A nanobody against a hydrogenase from Enterobacteriaceae

The surface that this nanobody covered on its target, a hydrogenase from Enterobacteriaceae, was made of helices and neighbouring loops. Acidic side chains lay there beside a nonpolar patch of isoleucine and aromatic residues. All structures and effects on binding described here were computed, not measured.

Target sequence, possibly one domain of the protein: MTISPKNPVCPLANKGFLITDAQTLPSLINAHPTLLVLLQSDPNKHPEVADSWIIIPEILKQFPATSYTAAFADSEQSELIAREYRILKYPALLFFRQSRFVGSLAGLYSWQEYSTRVAALLTTPGYRQDIPVITQ

Starting nanobody: EVKLVESGGGLVQPGGSLRLSCAASGFTASKYVTGWYRQTPGKQRDLVADINYFGRTNYGDSVKGRFTISRDNTKNTVYLQMNSLKPEDTAVYYCAARRLSSPGIDYWGQGTQVTVSS

Co-folded model of the target and the binder:
């Protein structure tokens, strides 16, 4: 597989992320007790997307690899999924536990904010009474 | 518009100290790899120190133990504390920033002269 320097290619499949799309996402949610999904836009227009390809795997190293499943969607499929979950900013992480949507992180965050918020979403019990819809 | 504005350079005697400041505007410094390079005439710009998105610091071999980089996120400013200065530290010091995914430096400051008199 050749990576073109003019058209950055998402490397996350080589980092253990599953590939999903709007059609397969429901099956993935049901198959995995804890699932997080990265939604993205075109990195040529939104260079912060390419930063997320480095940042998100590093955040996940802070947690046992057996405690989550990670997936991503390409930009076209990300837009379809984003409409369903009311995501307004990329990059975005969607979190599912026990087949339920438990929250999202839309936009690029600082390291400390990601570390805190990802830990909360991965370790929250099965319910949140006030799931945030607010994007930053 | 992205701007990096250096301050704190000047003339100092060997063994002395200086503190450089780099005020960033137009972007959030903590979301970038930010730091300092230095250049003497006829040479390439060499890394002095940087601090990355993760908070990890990196130093050039010749400055380890003498220089300390830090970042104040509330002021969007990066600092270089230079102690035990040597004549060999004489150079123009440039603030620099790049996105984590960028292959090279995205933004440079105009530079500030540091001169360690012998």
């Amino acid at each position: 597989m050749t990576i073109s320097p003019k058209n950055p290619v998402c490397p996350l499949a080589n980092k253990g992320f599953l590939i999903t799309d709007a059609q397969t996402l429901p099956s993935l949610i049901n198959a995995h007790p804890t699932l997080l999904v990265l939604l993205q836009s075109d990195p040529n227009k939104h260079p912060e997307v390419a930063d997320s390809w480095i940042i998100i795997p590093e955040i996940l190293k802070q947690f046992p690899a057996t405690s989550y499943t990670a997936a991503f969607a390409d930009s076209e499929q990300s837009e379809l999924i984003a409409r369903e979950y009311r995501i307004l900013k990329y990059p975005a992480l969607l979190f599912f536990r026990q087949s339920r949507f438990v929250g999202s992180l839309a936009g690029l965050y600082s390291w400390q904010e990601y570390s805190t918020r990802v830990a909360a979403l991965l370790t929250t019990p099965g319910y949140r009474q006030d799931i945030p819809v607010i994007t930053q | 518009e992205v701007k990096l504005v250096e301050s704190g350079g000047g003339l100092v005697q060997p063994g002395g100290s200086l503190r450089l400041s780099c005020a960033a505007s137009g972007f959030t410094a903590s979301k970038y790899v930010t730091g300092w390079y230095r250049q003497t005439p006829g040479k390439q710009r060499d890394l002095v120190a940087d601090i990355n998105y993760f908070g990890r610091t990196n130093y050039g071999d010749s400055v380890k133990g003498r220089f300390t980089i830090s970042r104040d996120n509330t002021k969007n400013t990066v600092y270089l504390q230079m102690n035990s200065l040597k004549p060999e530290d004489t150079a123009v010091y440039y603030c620099a920033a790049r996105r984590l995914s960028s292959p090279g430096i995205d933004y440079w400051g105009q530079g500030t002269q540091v001169t360690v008199s012998s």

Residues are numbered sequentially along each chain, not by an antibody scheme. At the start, the binder reached the target through Lys31 in its CDR1 loop, Tyr53, Phe54 and Arg56 in CDR2, and Arg99, Leu100 and Ser101 in CDR3. Each variant was made from and compared with the best design so far, called the current lead. All mutations were in the binder.

1. Y53F removed the hydroxyl of Tyr53, which lay against target Ile55, Tyr109, Ser110 and Trp111 and hydrogen-bonded to the backbone of Tyr109 and Trp111. Predicted binding was about the same, and the starting design remained the current lead. Phenylalanine lost the hydrogen bonds but kept the packing and also reached target Tyr114, suggesting that the hydroxyl was dispensable.

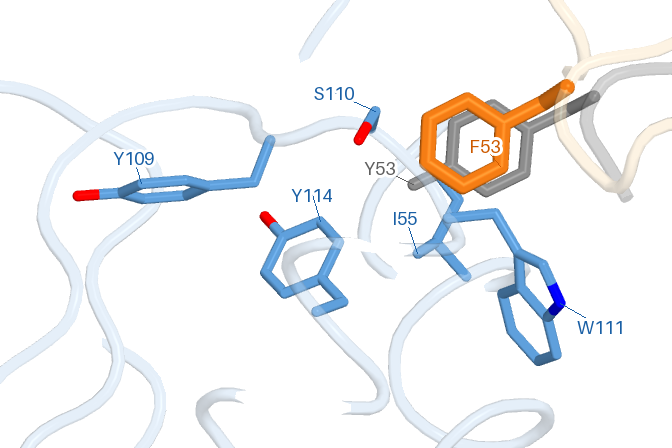
Y53F with target Ile55, Tyr109, Ser110, Trp111 and Tyr114, showing the old side chain in gray, the new one in orange and target residues in blue. These views use one predicted model apiece and draw its polar contacts as dashes; a bond that most other predictions lack is treated as absent in the text.

2. K31L replaced Lys31, which donated a hydrogen bond to the backbone of target Leu108. The modelled interface improved, and this variant became the current lead. Leucine only brushed target Leu108, Tyr109 and Ser110, while binder Tyr53 gained a hydrogen bond to the backbone of Ser110. A nonpolar side chain may have let the binder settle more closely against this loop.

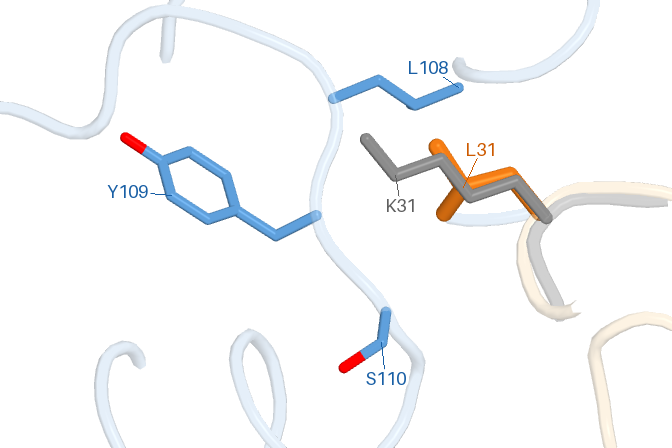
K31L beside target Leu108, Tyr109 and Ser110.

3. P103S exchanged Pro103, a CDR3 residue with no lasting target contact, for the more flexible serine. Predicted binding hardly changed, so the mutation was not kept. Serine did not engage the target either, which probably explains the indifference.

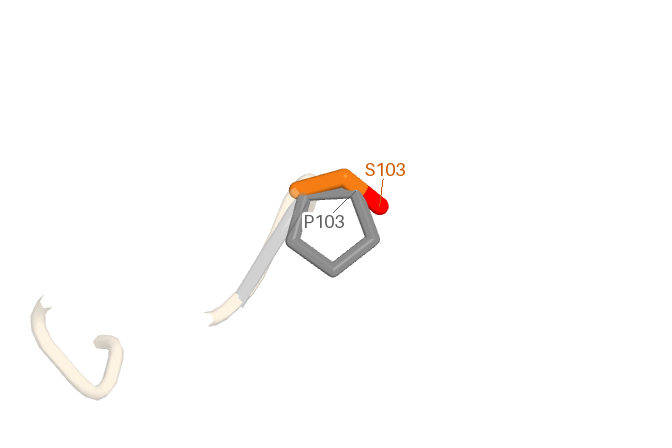
P103S, with no target residue near enough to be drawn.

4. L31D+F54L altered Leu31, in light contact with target Leu108, Tyr109 and Ser110, and Phe54, which rested on target Ile54, Ile55, Glu58 and Trp111. Predicted binding was far weaker, and the current lead stood. The binder could not be placed reliably, leaving its new contacts unknown. A charge beside the loop or the loss of a ring over the nonpolar patch could each have been responsible.

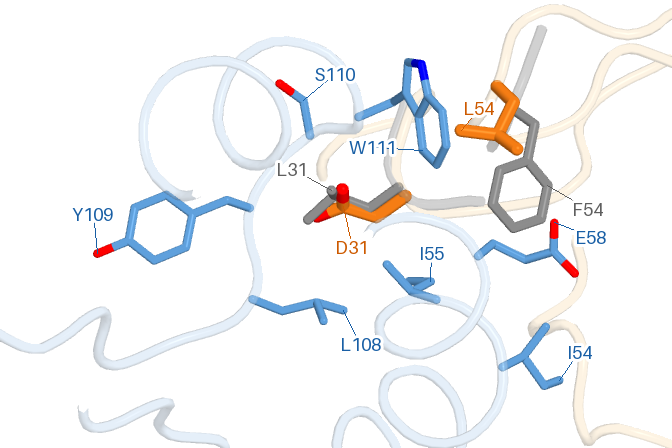
L31D+F54L laid onto the earlier pose, with target Ile54, Ile55, Glu58, Tyr109 and Trp111.

5. P103S+D106K combined the serine with a charge reversal in CDR3, where neither Pro103 nor Asp106 steadily touched the target. Predicted binding was stronger, and both mutations were carried forward. The new residues made no lasting contacts either, so contacts do not explain the gain. Since P103S alone had been neutral, D106K probably mattered, by itself or with the serine, perhaps through longer-range attraction to the acidic site.

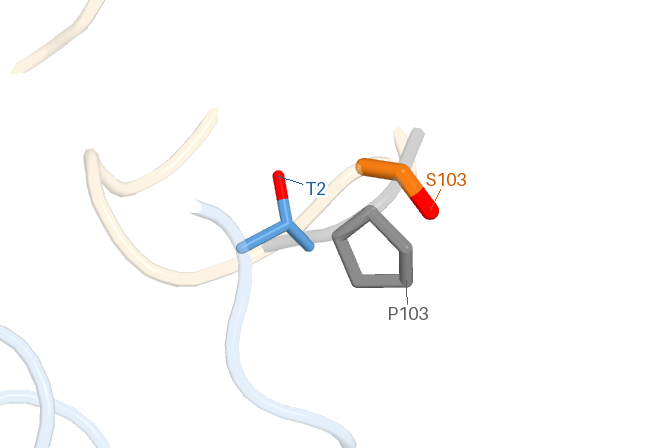
P103S with target Thr2.

6. S101G removed the side chain of Ser101, which sat against target Ala50 and Asp51 and hydrogen-bonded to Asp51 through both hydroxyl and backbone. The modelled interface deteriorated, and serine was retained. Glycine kept only the backbone bond. Lost side-chain contact and a looser loop were plausible costs.

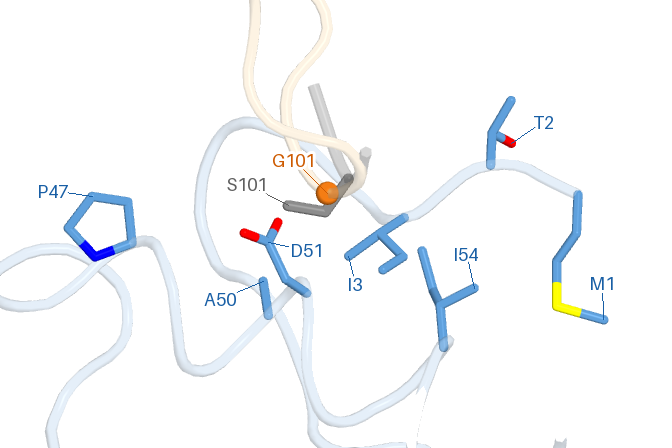
S101G near target Ile3, Pro47, Ala50, Asp51 and Ile54.

7. L31P+R99L changed Leu31, by now packed against target Tyr109 and Ser110, and Arg99, which lay along target Pro47, Glu48 and Asp51 and formed a salt bridge with Asp51. Predicted binding became much weaker, and the variant was dropped. No trustworthy arrangement of the complex emerged. Leucine cannot pair with a carboxylate and proline may have distorted CDR1, but these effects were not separated.

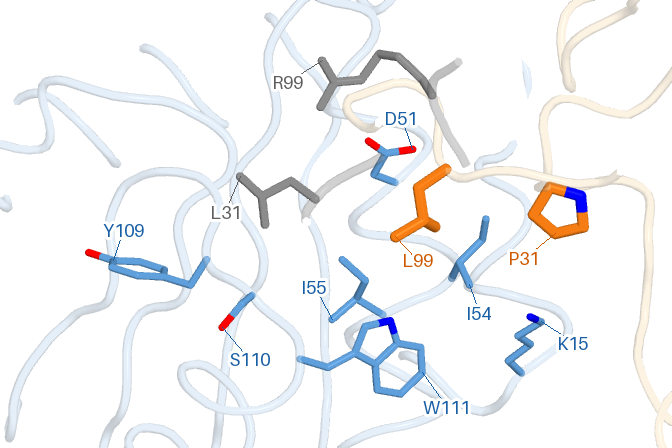
L31P+R99L with target Asp51, Ile54, Ile55, Tyr109, Ser110 and Trp111.

8. A29V+S102R+G104E replaced Ala29 in CDR1 and Ser102 and Gly104 in CDR3, none of them in regular contact with the target. The modelled interface improved, and all three entered the current lead. Arg102 grazed target Ile3, Pro43 and Asn44, while Val29 and Glu104 stayed clear. Such light contact does not explain the gain, and no single mutation can be credited.

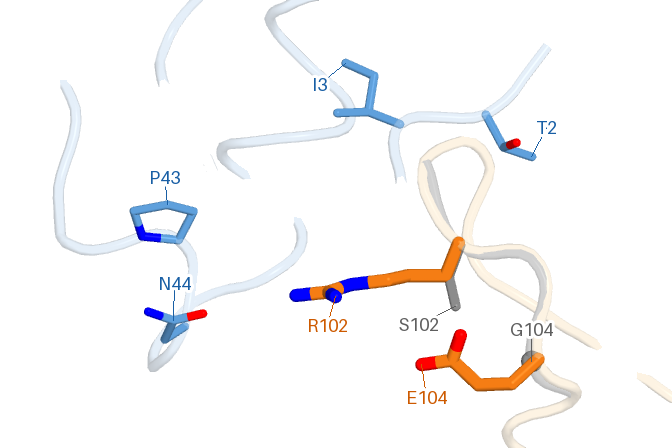
S102R+G104E with target Thr2, Ile3, Pro43 and Asn44.

9. Y53R+S103P restored proline at the noncontacting position 103 and replaced Tyr53, which covered target Ile55 and hydrogen-bonded along the backbone from Tyr109 to Trp111. The result was far weaker predicted binding, and neither mutation was kept. The binder's position became uncertain. A flexible, charged arginine probably suited the ring's largely nonpolar site poorly, although proline may have contributed.

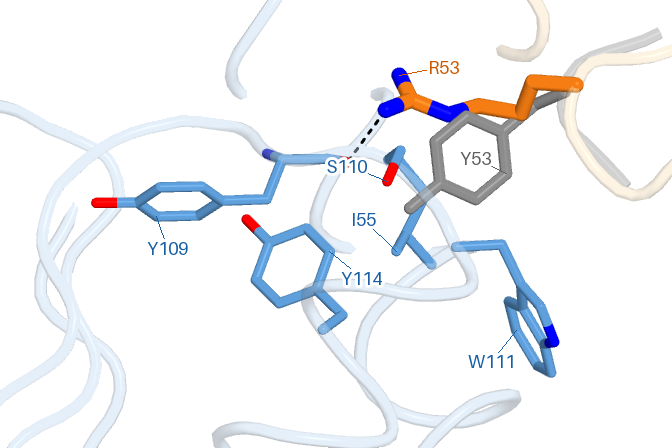
Y53R among target Ile55, Tyr109, Ser110, Trp111 and Tyr114.

10. L31F+R99I enlarged Leu31, next to target Tyr109 and Ser110, and replaced Arg99, the salt-bridge partner of target Asp51. The modelled interface deteriorated sharply, leaving the current lead in place. Phe31 lay against target Leu108, Tyr109 and Ser110. Ile99 still met target Pro47 and Glu48 but lost Asp51, against which binder Leu100 now packed. The missing salt bridge was a likely cause, consistent with variant 7, though both variants also changed position 31.

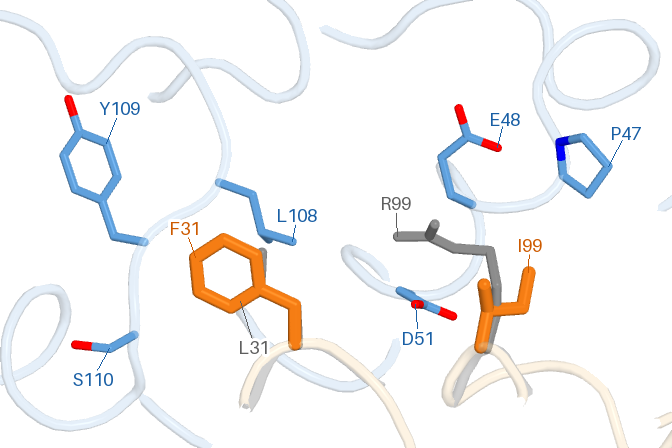
L31F+R99I with target Pro47, Glu48, Asp51, Leu108, Tyr109 and Ser110.

11. S101A+R102S removed the Ser101 hydroxyl, bonded to target Asp51, and shortened Arg102, which skimmed target Ile3, Pro43 and Asn44. Predicted binding held about level, and the current lead was unchanged. Ala101 kept the packing against target Ala50 and Asp51 and the backbone bond to Asp51, adding packing and a backbone-to-backbone hydrogen bond with target Ile3. Binder Ser102 had no stable contact, while Leu100 gained packing against target Asp51. The additions may have offset the losses.

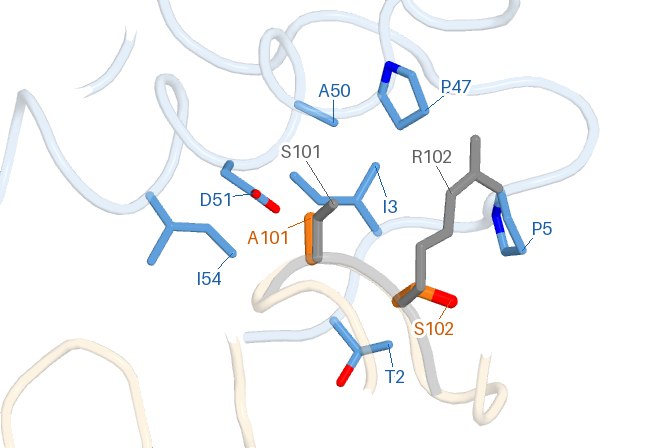
S101A+R102S near target Ile3, Pro47, Ala50 and Asp51.

12. L100G stripped the side chain from Leu100, which nestled against target Ile54 and Ile55 while its backbone hydrogen-bonded to Asp51. Predicted binding was far weaker, so leucine stayed. The complex could not be modelled with confidence. Glycine can still make backbone hydrogen bonds, so the loss probably came from uncovering the isoleucines, perhaps along with added loop flexibility.

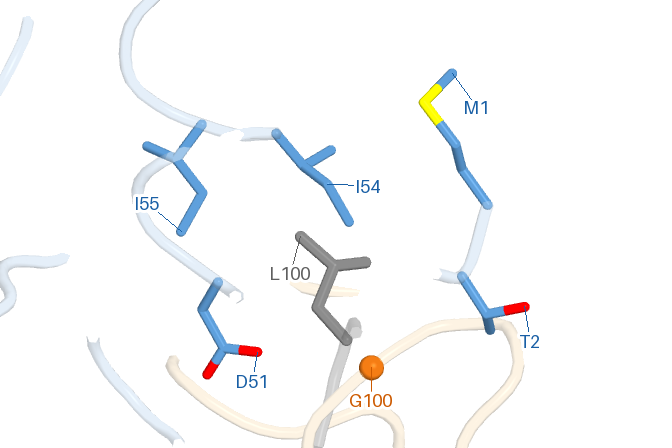
L100G laid onto the earlier pose, with target Asp51, Ile54 and Ile55.

13. S101T+R102S added a methyl group to Ser101, seated against target Ala50 and Asp51, and again shortened Arg102, in light contact with target Ile3, Pro43 and Asn44. The modelled interface deteriorated, and the variant was set aside. Thr101 kept serine's contacts and gained packing and a backbone hydrogen bond with target Ile3, while Ser102 just reached target Thr2. These contacts do not explain the decline. Variant 11 differed only in having alanine at 101, so threonine's branched shape may have fitted less well.

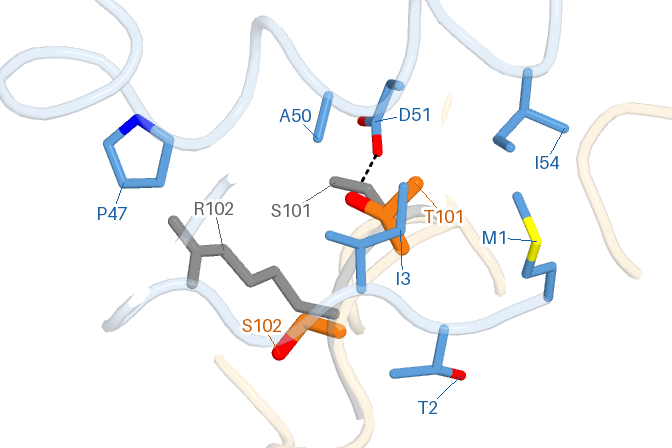
S101T+R102S near target Thr2, Ile3, Ala50 and Asp51.

14. Y53I+R98H+R102Q changed Tyr53, lying on target Ile55 and Tyr109 through Trp111, along with the binder's noncontacting Arg98 and peripheral Arg102. Much weaker predicted binding followed, and the current lead was kept. Ile53 touched only target Ile55, His98 made no steady contact, and Gln102 brushed target Pro47. Binder Arg56 regained a salt bridge with target Glu58 seen in the starting design. Losing the ring's contacts was the likeliest cause, though it was not isolated here.

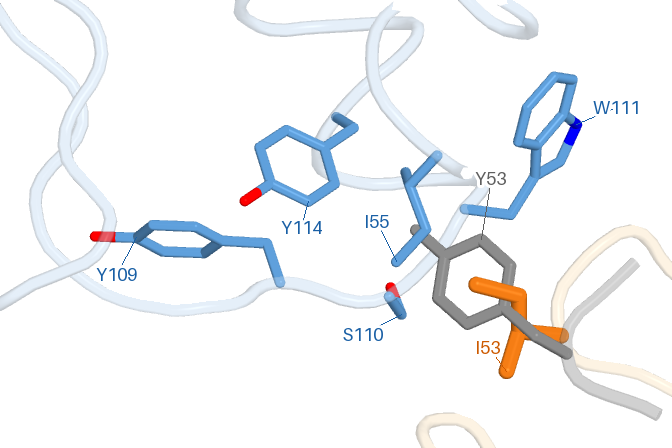
Y53I with target Ile55, Tyr109, Ser110, Trp111 and Tyr114.

15. Y53A cut the same tyrosine, spanning target Ile55 and Tyr109 through Trp111, down to a methyl side chain. The modelled interface deteriorated greatly, and tyrosine was retained. Alanine made only faint contact with target Trp111. Read alongside the neutral Y53F, this single mutation pointed to the aromatic ring as the important feature.

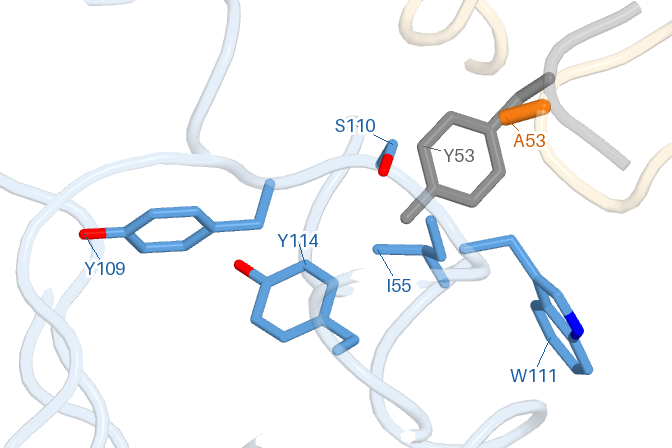
Y53A with target Ile55, Tyr109, Ser110, Trp111 and Tyr114.

16. F54M+L100R replaced Phe54 and Leu100, which together covered target Ile54 and Ile55, with the phenylalanine also meeting Glu58 and Trp111. Predicted binding was much weaker, and neither mutation was adopted. No dependable binding geometry was found. Burying arginine against isoleucines would probably be costly, and methionine lacks a flat ring, so either could have contributed.

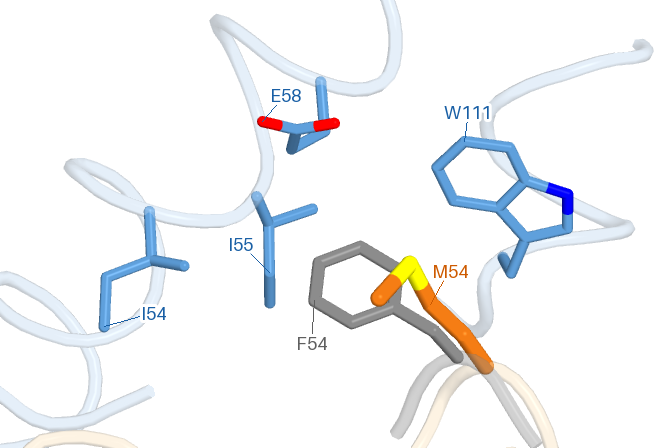
F54M laid onto the earlier pose, with target Ile54, Ile55, Glu58 and Trp111.

17. Y53G+F54L+S103G changed Tyr53 and Phe54, whose rings shared target Ile55 and Trp111, and the noncontacting binder Ser103. The modelled interface deteriorated severely, and the current lead stood. The binder's placement was too uncertain to assign contacts. Variant 15 suggested that losing the ring at 53 could have been enough, so the cost of the other mutations remained unknown.

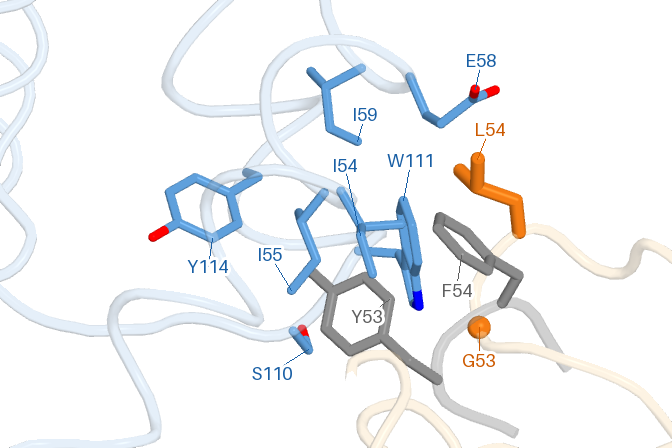
Y53G+F54L with target Ile54, Ile55, Glu58, Trp111 and Tyr114.

The best design was variant 8, carrying A29V+K31L+S102R+P103S+G104E+D106K relative to the start. Its predicted binding was far stronger than that of the starting nanobody, and its interface was modelled with confidence.

Final sequence: EVKLVESGGGLVQPGGSLRLSCAASGFTVSLYVTGWYRQTPGKQRDLVADINYFGRTNYGDSVKGRFTISRDNTKNTVYLQMNSLKPEDTAVYYCAARRLSRSEIKYWGQGTQVTVSS

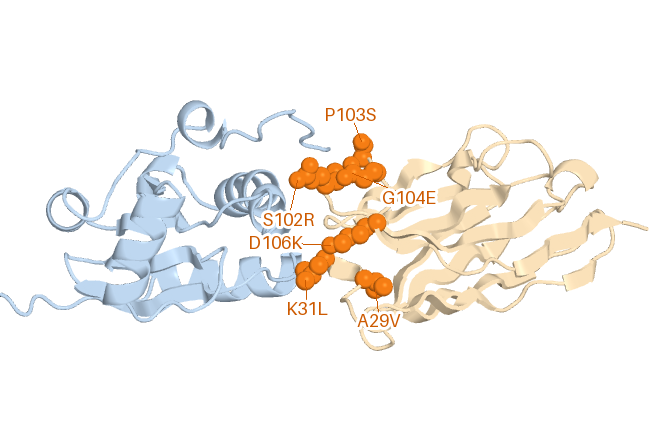
The whole final complex, with the target in pale blue, the binder in pale orange and side chains that differ from the start as orange spheres.

The predictions favored a binder that covered the nonpolar patch around target Ile54, Ile55 and Trp111 while also engaging target Asp51. On the patch, this meant an aromatic ring at binder position 53, either tyrosine or phenylalanine, and a substantial nonpolar side chain such as leucine at 100. Leucine was preferred to lysine at binder position 31, beside target Tyr109 and Ser110. The predictions also supported keeping binder Phe54 on the patch and Arg99 paired with target Asp51, although these were only changed in combination with other mutations.

At binder position 101, a small, unbranched side chain was favored: serine served, alanine was tolerated alongside R102S, and glycine or threonine fared worse. The changes to avoid were shrinking the side chains at 53 or 100 and, on the evidence of combined mutations, placing charge on the nonpolar patch or making position 99 nonpolar. Predicted gains came from the rim and from loop positions with little or no target contact, with the central contacts left intact.